User: How does a small helical protein grip a site made mostly of β-strands, where backbone groups need hydrogen-bond partners and greasy side chains lie among polar and charged ones? The target is a DUF4625 domain-containing protein from Bergeyella zoohelcum, and the binder has 63 residues.

Target: MKHIYSFLALVFTALLVVQCKKDETPELGKIKIDGVGMSIVSAKLTSAKAQNSTDDNIHAFHFYIKDEDAEREVKIVLSHPYNYTNIDGDYNILNNTRQMSITDSFYFVKRGNSTQYYSNLSIGQCSVKKLTDGKYKVSFVMQTENGPMLAGNIHGRVEVQ

Starting binder: MDEEERKKQIKMLKNFLAEVWVKNGNLTKEELEKEGERFKKYYPNLDEDKMKKAIEKFLKVMQ

In silico complex, binder last:
């Protein structure tokens, strides 16, 4: 009995080591927050298709960041006209066809019981390319008037919802 | 040039630099300064000190 447990513990430990070494991150990338790079834990994409020619297609990227101090979310909301067939392109807060939403895009920070929410973008640029196998390439810079400047280059699998 | 217009021009400069960064990626200080001078050709009344300050801040957070 004791020798079986030692063997199983060794095998289990070896499996954990292999699993950790297999953790070549599906490199989503980093988001710099006032120049401090933070690793993205996961990314989601939600989409609402235009119902008619007067509606826009709306896409929201959610990037989640985990660090020792805080849980953070970066949400980027993009819209394009009814007749544009895909998400690809260059979006900004000044463009009226491929638009990055000033009010619906945000940066959220939770530190323990304290929360902070930054919206109303004064800077917003985002480039999107859909790749194969549910992967996306997203590059962006955003800032609210009173918030940090965020910049990111994301390349990897996004959970489409 | 009034204060509101000056603020608008600096905001436009910051968005222009952001666009360049998003499309081209890693830029040096020299490259960003060159892009700022290119922007100034379209906005010749741009406050030079505020332009340089905006570029320095952008570099600090993007490097």
């Amino acid at each position: 009995m004791k020798h079986i447990y030692s063997f199983l513990a060794l095998v289990f430990t070896a499996l954990l080591v292999v699993q950790c070494k297999k953790d070549e991150t599906p490199e989503l990338g980093k988001i710099k927050i006032d120049g401090v790079g933070m690793s993205i834990v996961s990314a989601k994409l939600t989409s609402a298709k235009a119902q008619n020619s007067t509606d826009d297609n709306i896409h929201a990227f959610h990037f989640y960041i985990k660090d020792e101090d805080a849980e953070r979310e970066v949400k980027i909301v993009l819209s394009h006209p009814y007749n544009y067939t895909n998400i690809d392109g260059d979006y900004n807060i000044l463009n009226n066809t491929r638009q990055m939403s000033i009010t619906d895009s945000f940066y959220f920070v939770k530190r323990g019981n304290s929360t902070q929410y930054y919206s109303n973008l004064s800077i917003g640029q985002c480039s999107v390319k859909k790749l194969t196998d549910g992967k996306y390439k997203v590059s962006f810079v955003m800032q609210t008037e009173n918030g940090p400047m965020l910049a990111g280059n994301i390349h990897g699998r996004v959970e489409v919802q | 040039m009034d204060e509101e217009e000056r603020k608008k021009q600096i905001k436009m400069l910051k968005n222009f630099l952001a666009e360049v960064w998003v499309k081209n990626g890693n830029l040096t200080k020299e490259e960003l300064e060159k892009e700022g001078e290119r922007f100034k050709k379209y906005y010749p009344n741009l406050d030079e000190d505020k332009m340089k300050k905006a570029i320095e801040k952008f570099l600090k957070v993007m490097q």

Expert: It has to cover the greasy patches without stranding the polar groups. This binder approaches with helix 1, helix 3 and its tail. All structures and binding changes here are computed, not measured.

User: Every swap is on the binder. In helix 1, K14 touches target I123, and V22 nestles among target Q125, C126, S127, S139, F140 and V141. What does K14R+V22R do?

Expert: Computed binding goes down sharply. R14 adds a hydrogen bond to target Q143, while R22 forms a salt bridge with target D90 and a hydrogen bond to S139. However, binder W21 loses target V141 and A151, suggesting that the new polar bonds come at the cost of hydrophobic packing.

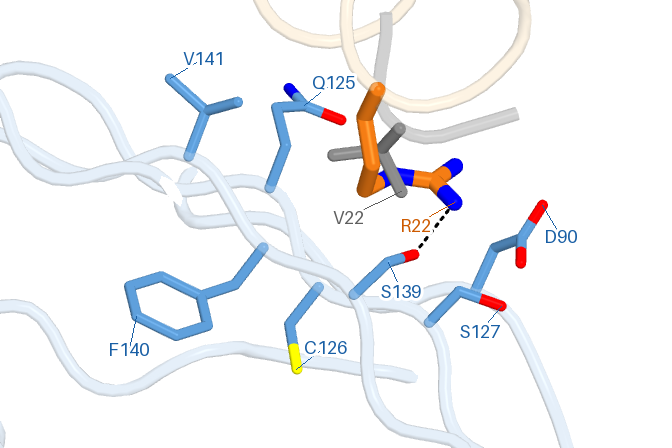
V22R beside target D90, Q125, S139 and F140, with the old side chain gray, the new one orange and target residues blue. Here and below, any dashes link polar atoms that lie close in one sampled model; the discussion ignores those that don't recur across predictions.

User: What about V22Y+V61N? V61, in helix 3, touches target D34 and M149 and makes a backbone hydrogen bond with G35.

Expert: This variant is expected to be a much weaker binder than the start, and it has no reliable pose. Tyrosine may be too large for valine's niche, though N61 could also contribute.

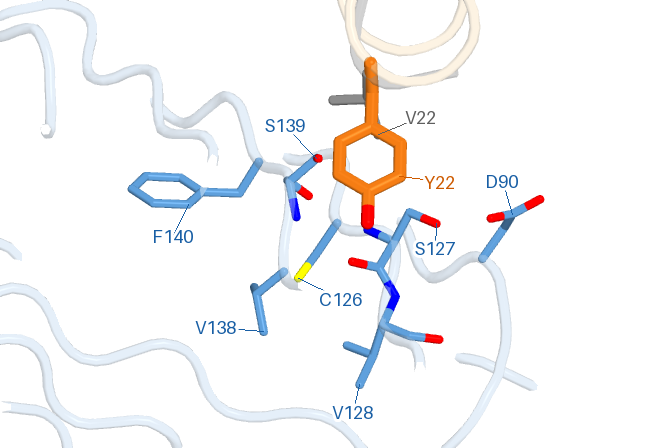
V22Y overlaid on the earlier pose, near target C126, S127, S139 and F140.

User: In helix 1, A18 lies against target Q125 and V141, and K23 forms a salt bridge with target D90. K57 in helix 3 has no steady contact. And A18P+K23R+K57D?

Expert: It underperforms badly in silico, with no dependable placement. Proline disrupts helices, making it a plausible but unproven cause.

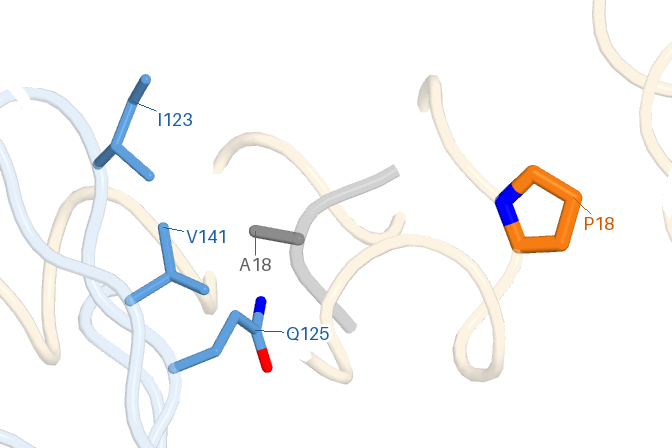
A18P overlaid on the earlier pose, near target I123, Q125 and V141.

User: Q63, in the tail, hydrogen-bonds through the backbone to target K32. Does Q63N matter?

Expert: Computed binding is essentially unchanged, so the starting design stays. N63 keeps that bond, and a shorter amide seems to serve equally well.

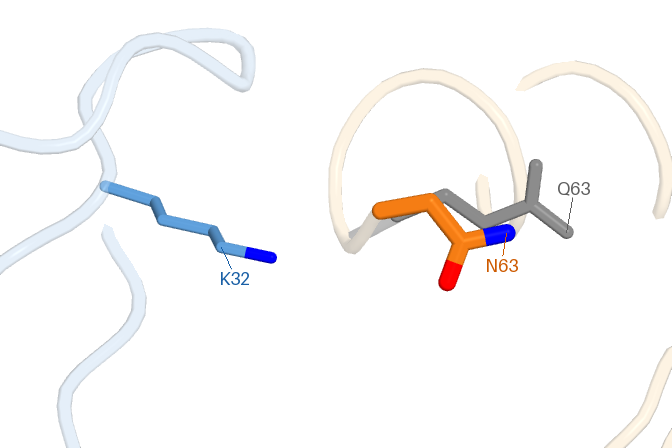
Q63N beside target K32.

User: M62 in helix 3 touches target A151 and has a backbone hydrogen bond to K32. How does M62V fare?

Expert: It is expected to enhance affinity and becomes the current lead. V62 still touches A151, but the K32 bond disappears, as do binder N15's hydrogen bonds to target G124 and Q125. The gain belongs to this swap, yet the contacts don't explain it.

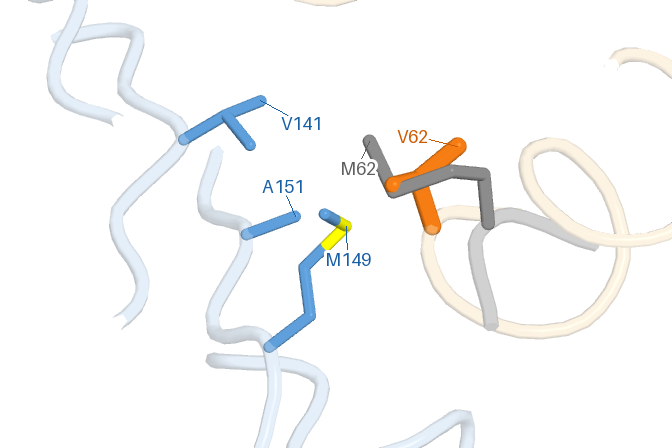
M62V among target V141, M149 and A151.

User: On that background, A18 meets target Q125 and V141, K23 meets D90, and V61 meets D34, G35 and M149. What happens with A18L+K23Y+V61I?

Expert: Computed binding falls steeply, and the pose is uncertain. Leucine may crowd the space where alanine fits, but the three swaps can't be separated.

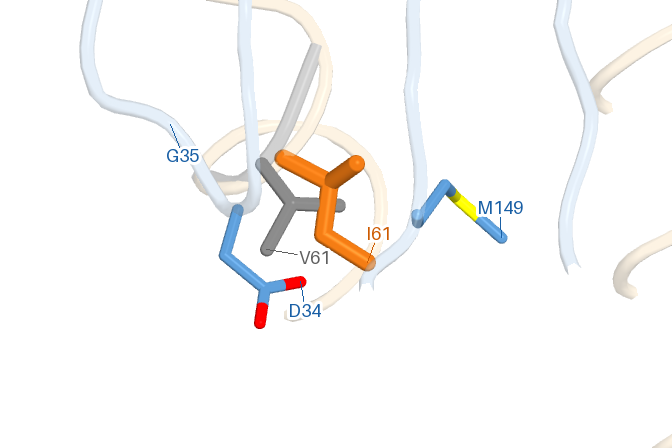
V61I overlaid on the earlier pose, near target D34, G35 and M149.

User: W21 in helix 1 rests on target V141. What about W21F?

Expert: It performs about like the current lead in silico and isn't kept. F21 touches target V141, A151 and N153, while binder V22 loses V141. A smaller aromatic ring appears adequate here.

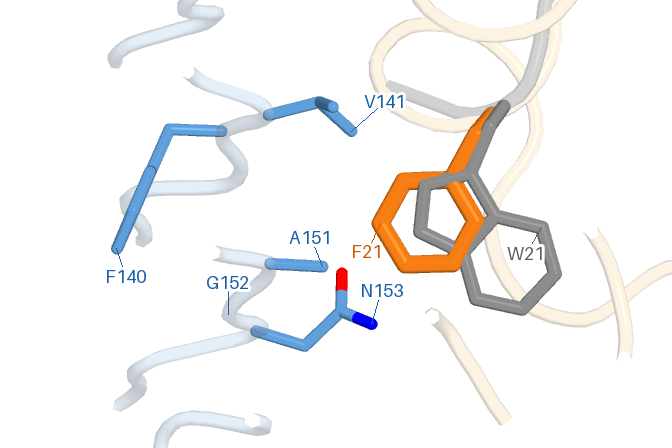
W21F beside target V141, A151 and N153.

User: K60 in helix 3 only grazes target G35, while V61 contacts D34, G35 and M149. And K60Q+V61K?

Expert: The pair outperforms the current lead in silico, and both swaps carry forward. K61 keeps valine's contacts and adds a salt bridge to target D34, while Q60 remains peripheral. Lysine's carbon chain can lie along M149 as its tip meets the acid, which may help, though neither swap is tested alone.

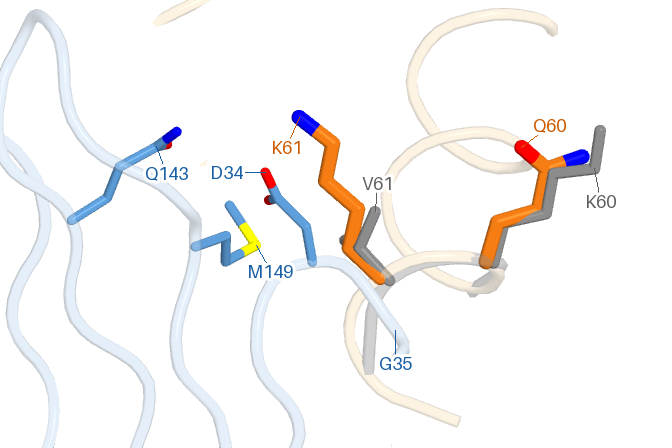
V61K and K60Q near target D34, G35, Q143 and M149.

User: In helix 1, K11 touches target S122 and E19 touches target Q125. K41 in helix 2 has no steady contact. What does K11F+E19G+K41E do?

Expert: It is expected to be a stronger binder, so all three swaps join the current lead. F11 reaches target I93 and L94 as well as S122, binder M12 meets L94, and binder N15 regains its bonds to target G124 and Q125. G19 hardly touches Q125, and E41 stays clear. Covering the greasy loop may help, but the credit can't be assigned to one swap.

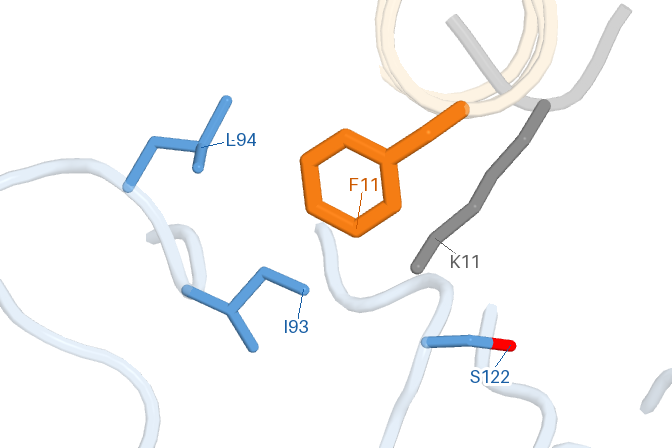
K11F beside target I93, L94 and S122.

User: N15 in helix 1 touches target I123 and makes hydrogen bonds involving backbone atoms with S122, G124 and Q125. A18 still faces Q125 and V141. What about N15L+A18Y?

Expert: The pair is expected to reduce affinity greatly, and no convincing pose emerges. Leucine lacks the amide that can pair with exposed strand backbone, and tyrosine needs far more room than alanine. Either could be responsible.

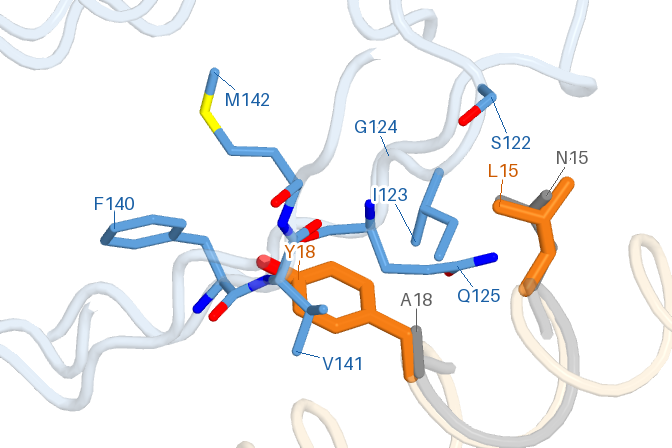
N15L and A18Y overlaid on the earlier pose, near target S122, G124, Q125 and V141.

User: F11 covers target I93, L94 and S122, K61 pairs with D34, and V62 touches A151. How does F11M+K61Q+V62T compare?

Expert: Computed binding holds about level, and the current lead stays. M11 touches target S122 and I123 but leaves the loop, Q61 hydrogen-bonds to D34, and T62 retains A151. Neither the loop contact nor the salt bridge looks indispensable, although the swaps could offset one another.

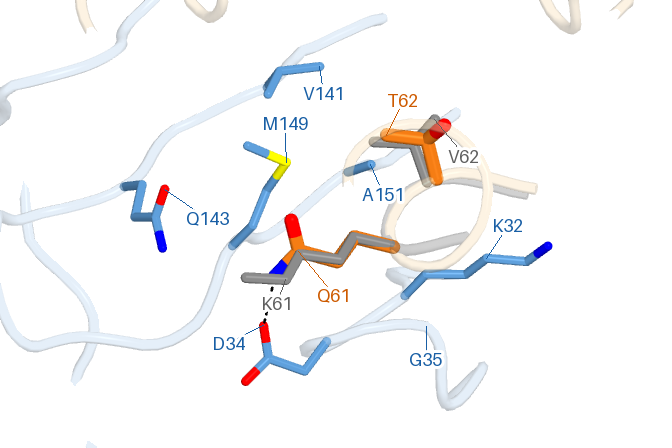
K61Q and V62T near target D34, G35, M149 and A151.

User: Take A18E+K61R+Q63I, where the old residues contact target Q125 and V141, target D34, G35 and M149, and target K32, respectively. What follows?

Expert: A far weaker binder is expected, with no trustworthy pose. Pressing a charged glutamate against V141 could be costly, but the other swaps remain suspects.

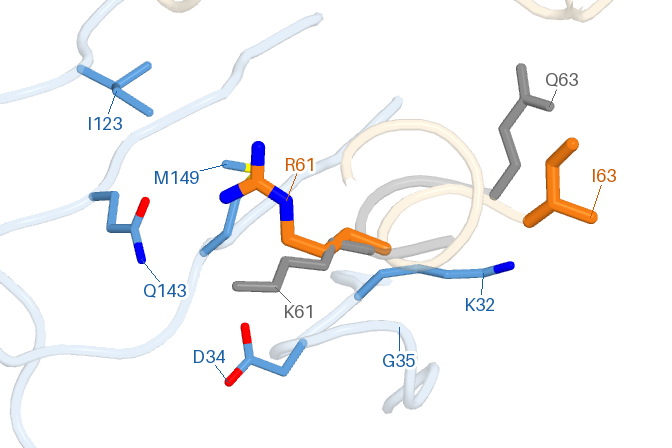
K61R and Q63I overlaid on the earlier pose, near target K32, D34, G35 and M149.

User: W21 now spans target V141, A151, G152 and N153, and K23 touches target D90. And W21L+K23Y?

Expert: In silico, it underperforms by a wide margin. L21 only brushes V141, while Y23 still touches D90. Since phenylalanine is tolerated at 21, leucine may lack the broad face this patch needs, though Y23 also gives up a positive charge beside an acid.

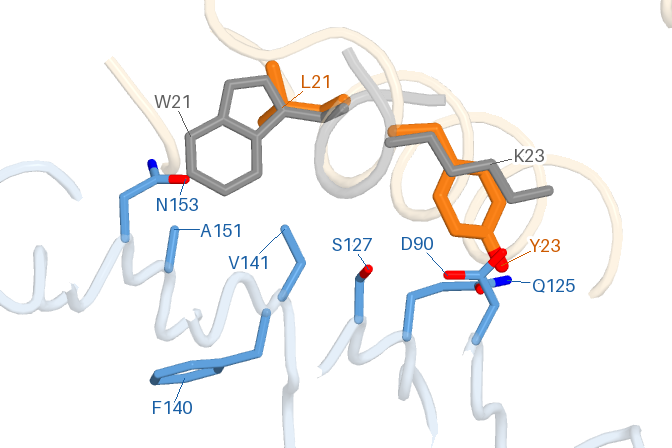
W21L and K23Y near target D90, V141, A151 and N153.

User: Q60 skims target G35, and Q63 has its backbone bond to target K32. What about Q60L+Q63L?

Expert: Computed binding drops a long way. Both contacts persist, but binder W21 loses target G152 and N153. The leucines add grease without finding new partners, although the contacts hardly explain so large a loss.

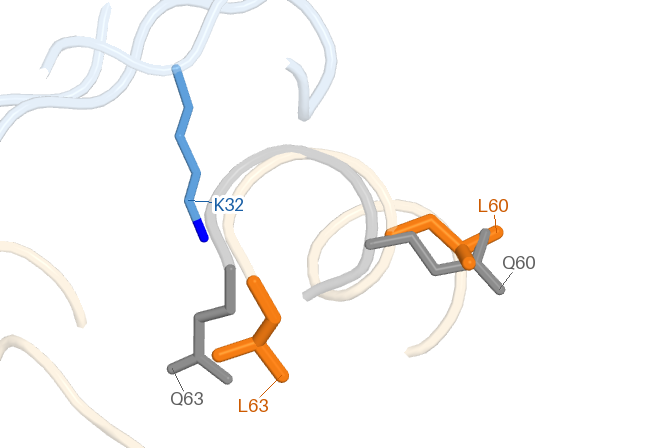
Q63L and Q60L, with target K32.

User: K14 touches target I123, K61 contacts D34, G35 and M149, and Q63 bonds to K32. What does K14E+K61R+Q63L do?

Expert: It is expected to reduce affinity substantially. E14 and L63 keep their contacts. R61 retains the salt bridge and gains a hydrogen bond to target Q143, but loses the backbone bond to G35. That loss may matter, as may the charge reversal at 14. Every variant with a greasy residue at 63 also fares poorly, though always alongside other swaps.

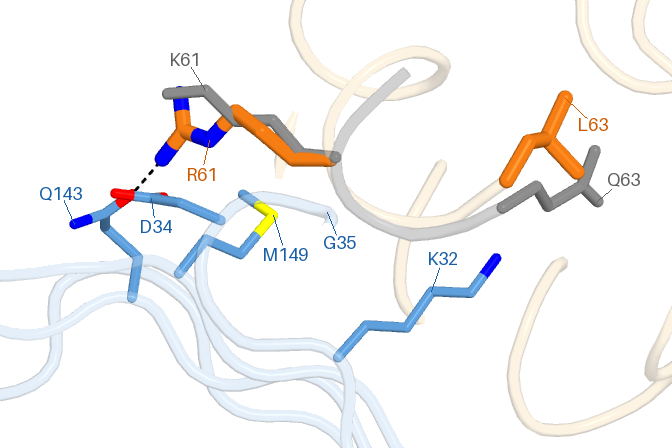
K61R and Q63L near target K32, D34, G35 and Q143.

User: G19 has only slight contact with target Q125, and V22 sits against Q125, S139 and F140. How about G19Y+V22Y?

Expert: It underperforms heavily in silico and has no well-defined pose. Two large rings may keep helix 1 from seating, consistent with the earlier variant carrying V22Y.

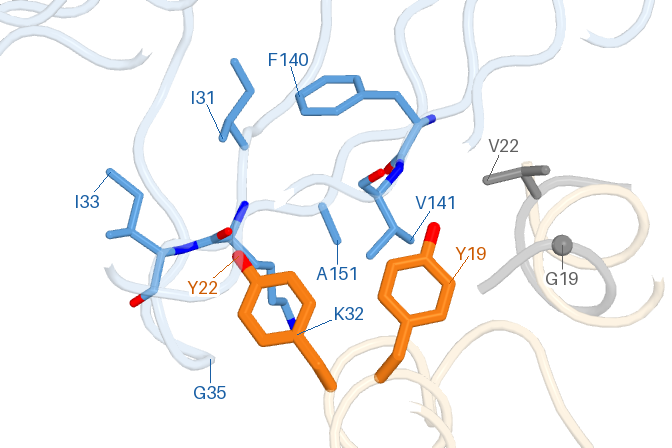
V22Y and G19Y overlaid on the earlier pose, with target K32, F140, V141 and A151.

User: Which design comes out best, and what does this target want?

Expert: The best carries K11F+E19G+K41E+K60Q+V61K+M62V. It has a confidently predicted interface and is expected to be a much stronger binder than the start.

Final binder: MDEEERKKQIFMLKNFLAGVWVKNGNLTKEELEKEGERFKEYYPNLDEDKMKKAIEKFLQKVQ

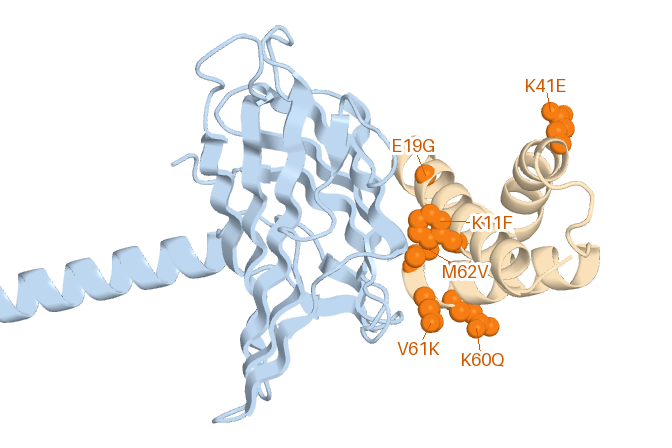
The final complex, with the target pale blue, the binder pale orange and side chains that differ from the start as orange spheres.

The predictions favor a helix 1 that lies close to the target's strands. That means an amide at binder 15 for the backbone around target S122 and G124, small residues at 18 and 22 against Q125, V141 and F140, and an aromatic ring at 21 over V141 and A151. Phenylalanine or methionine suits 11, near target S122.

In helix 3, they favor F58 against target V141 and M149, lysine or glutamine at 61 facing D34 with the backbone bond to G35 intact, and a compact valine or threonine at 62 against A151. Position 63 does well with an amide.

They argue against proline, bulk or charge at 18, large residues at 22, leucine at 15 or 21, and a greasy tail, though these warnings all come from combined swaps. Extra polar bonds don't ensure better computed binding when existing contacts are lost.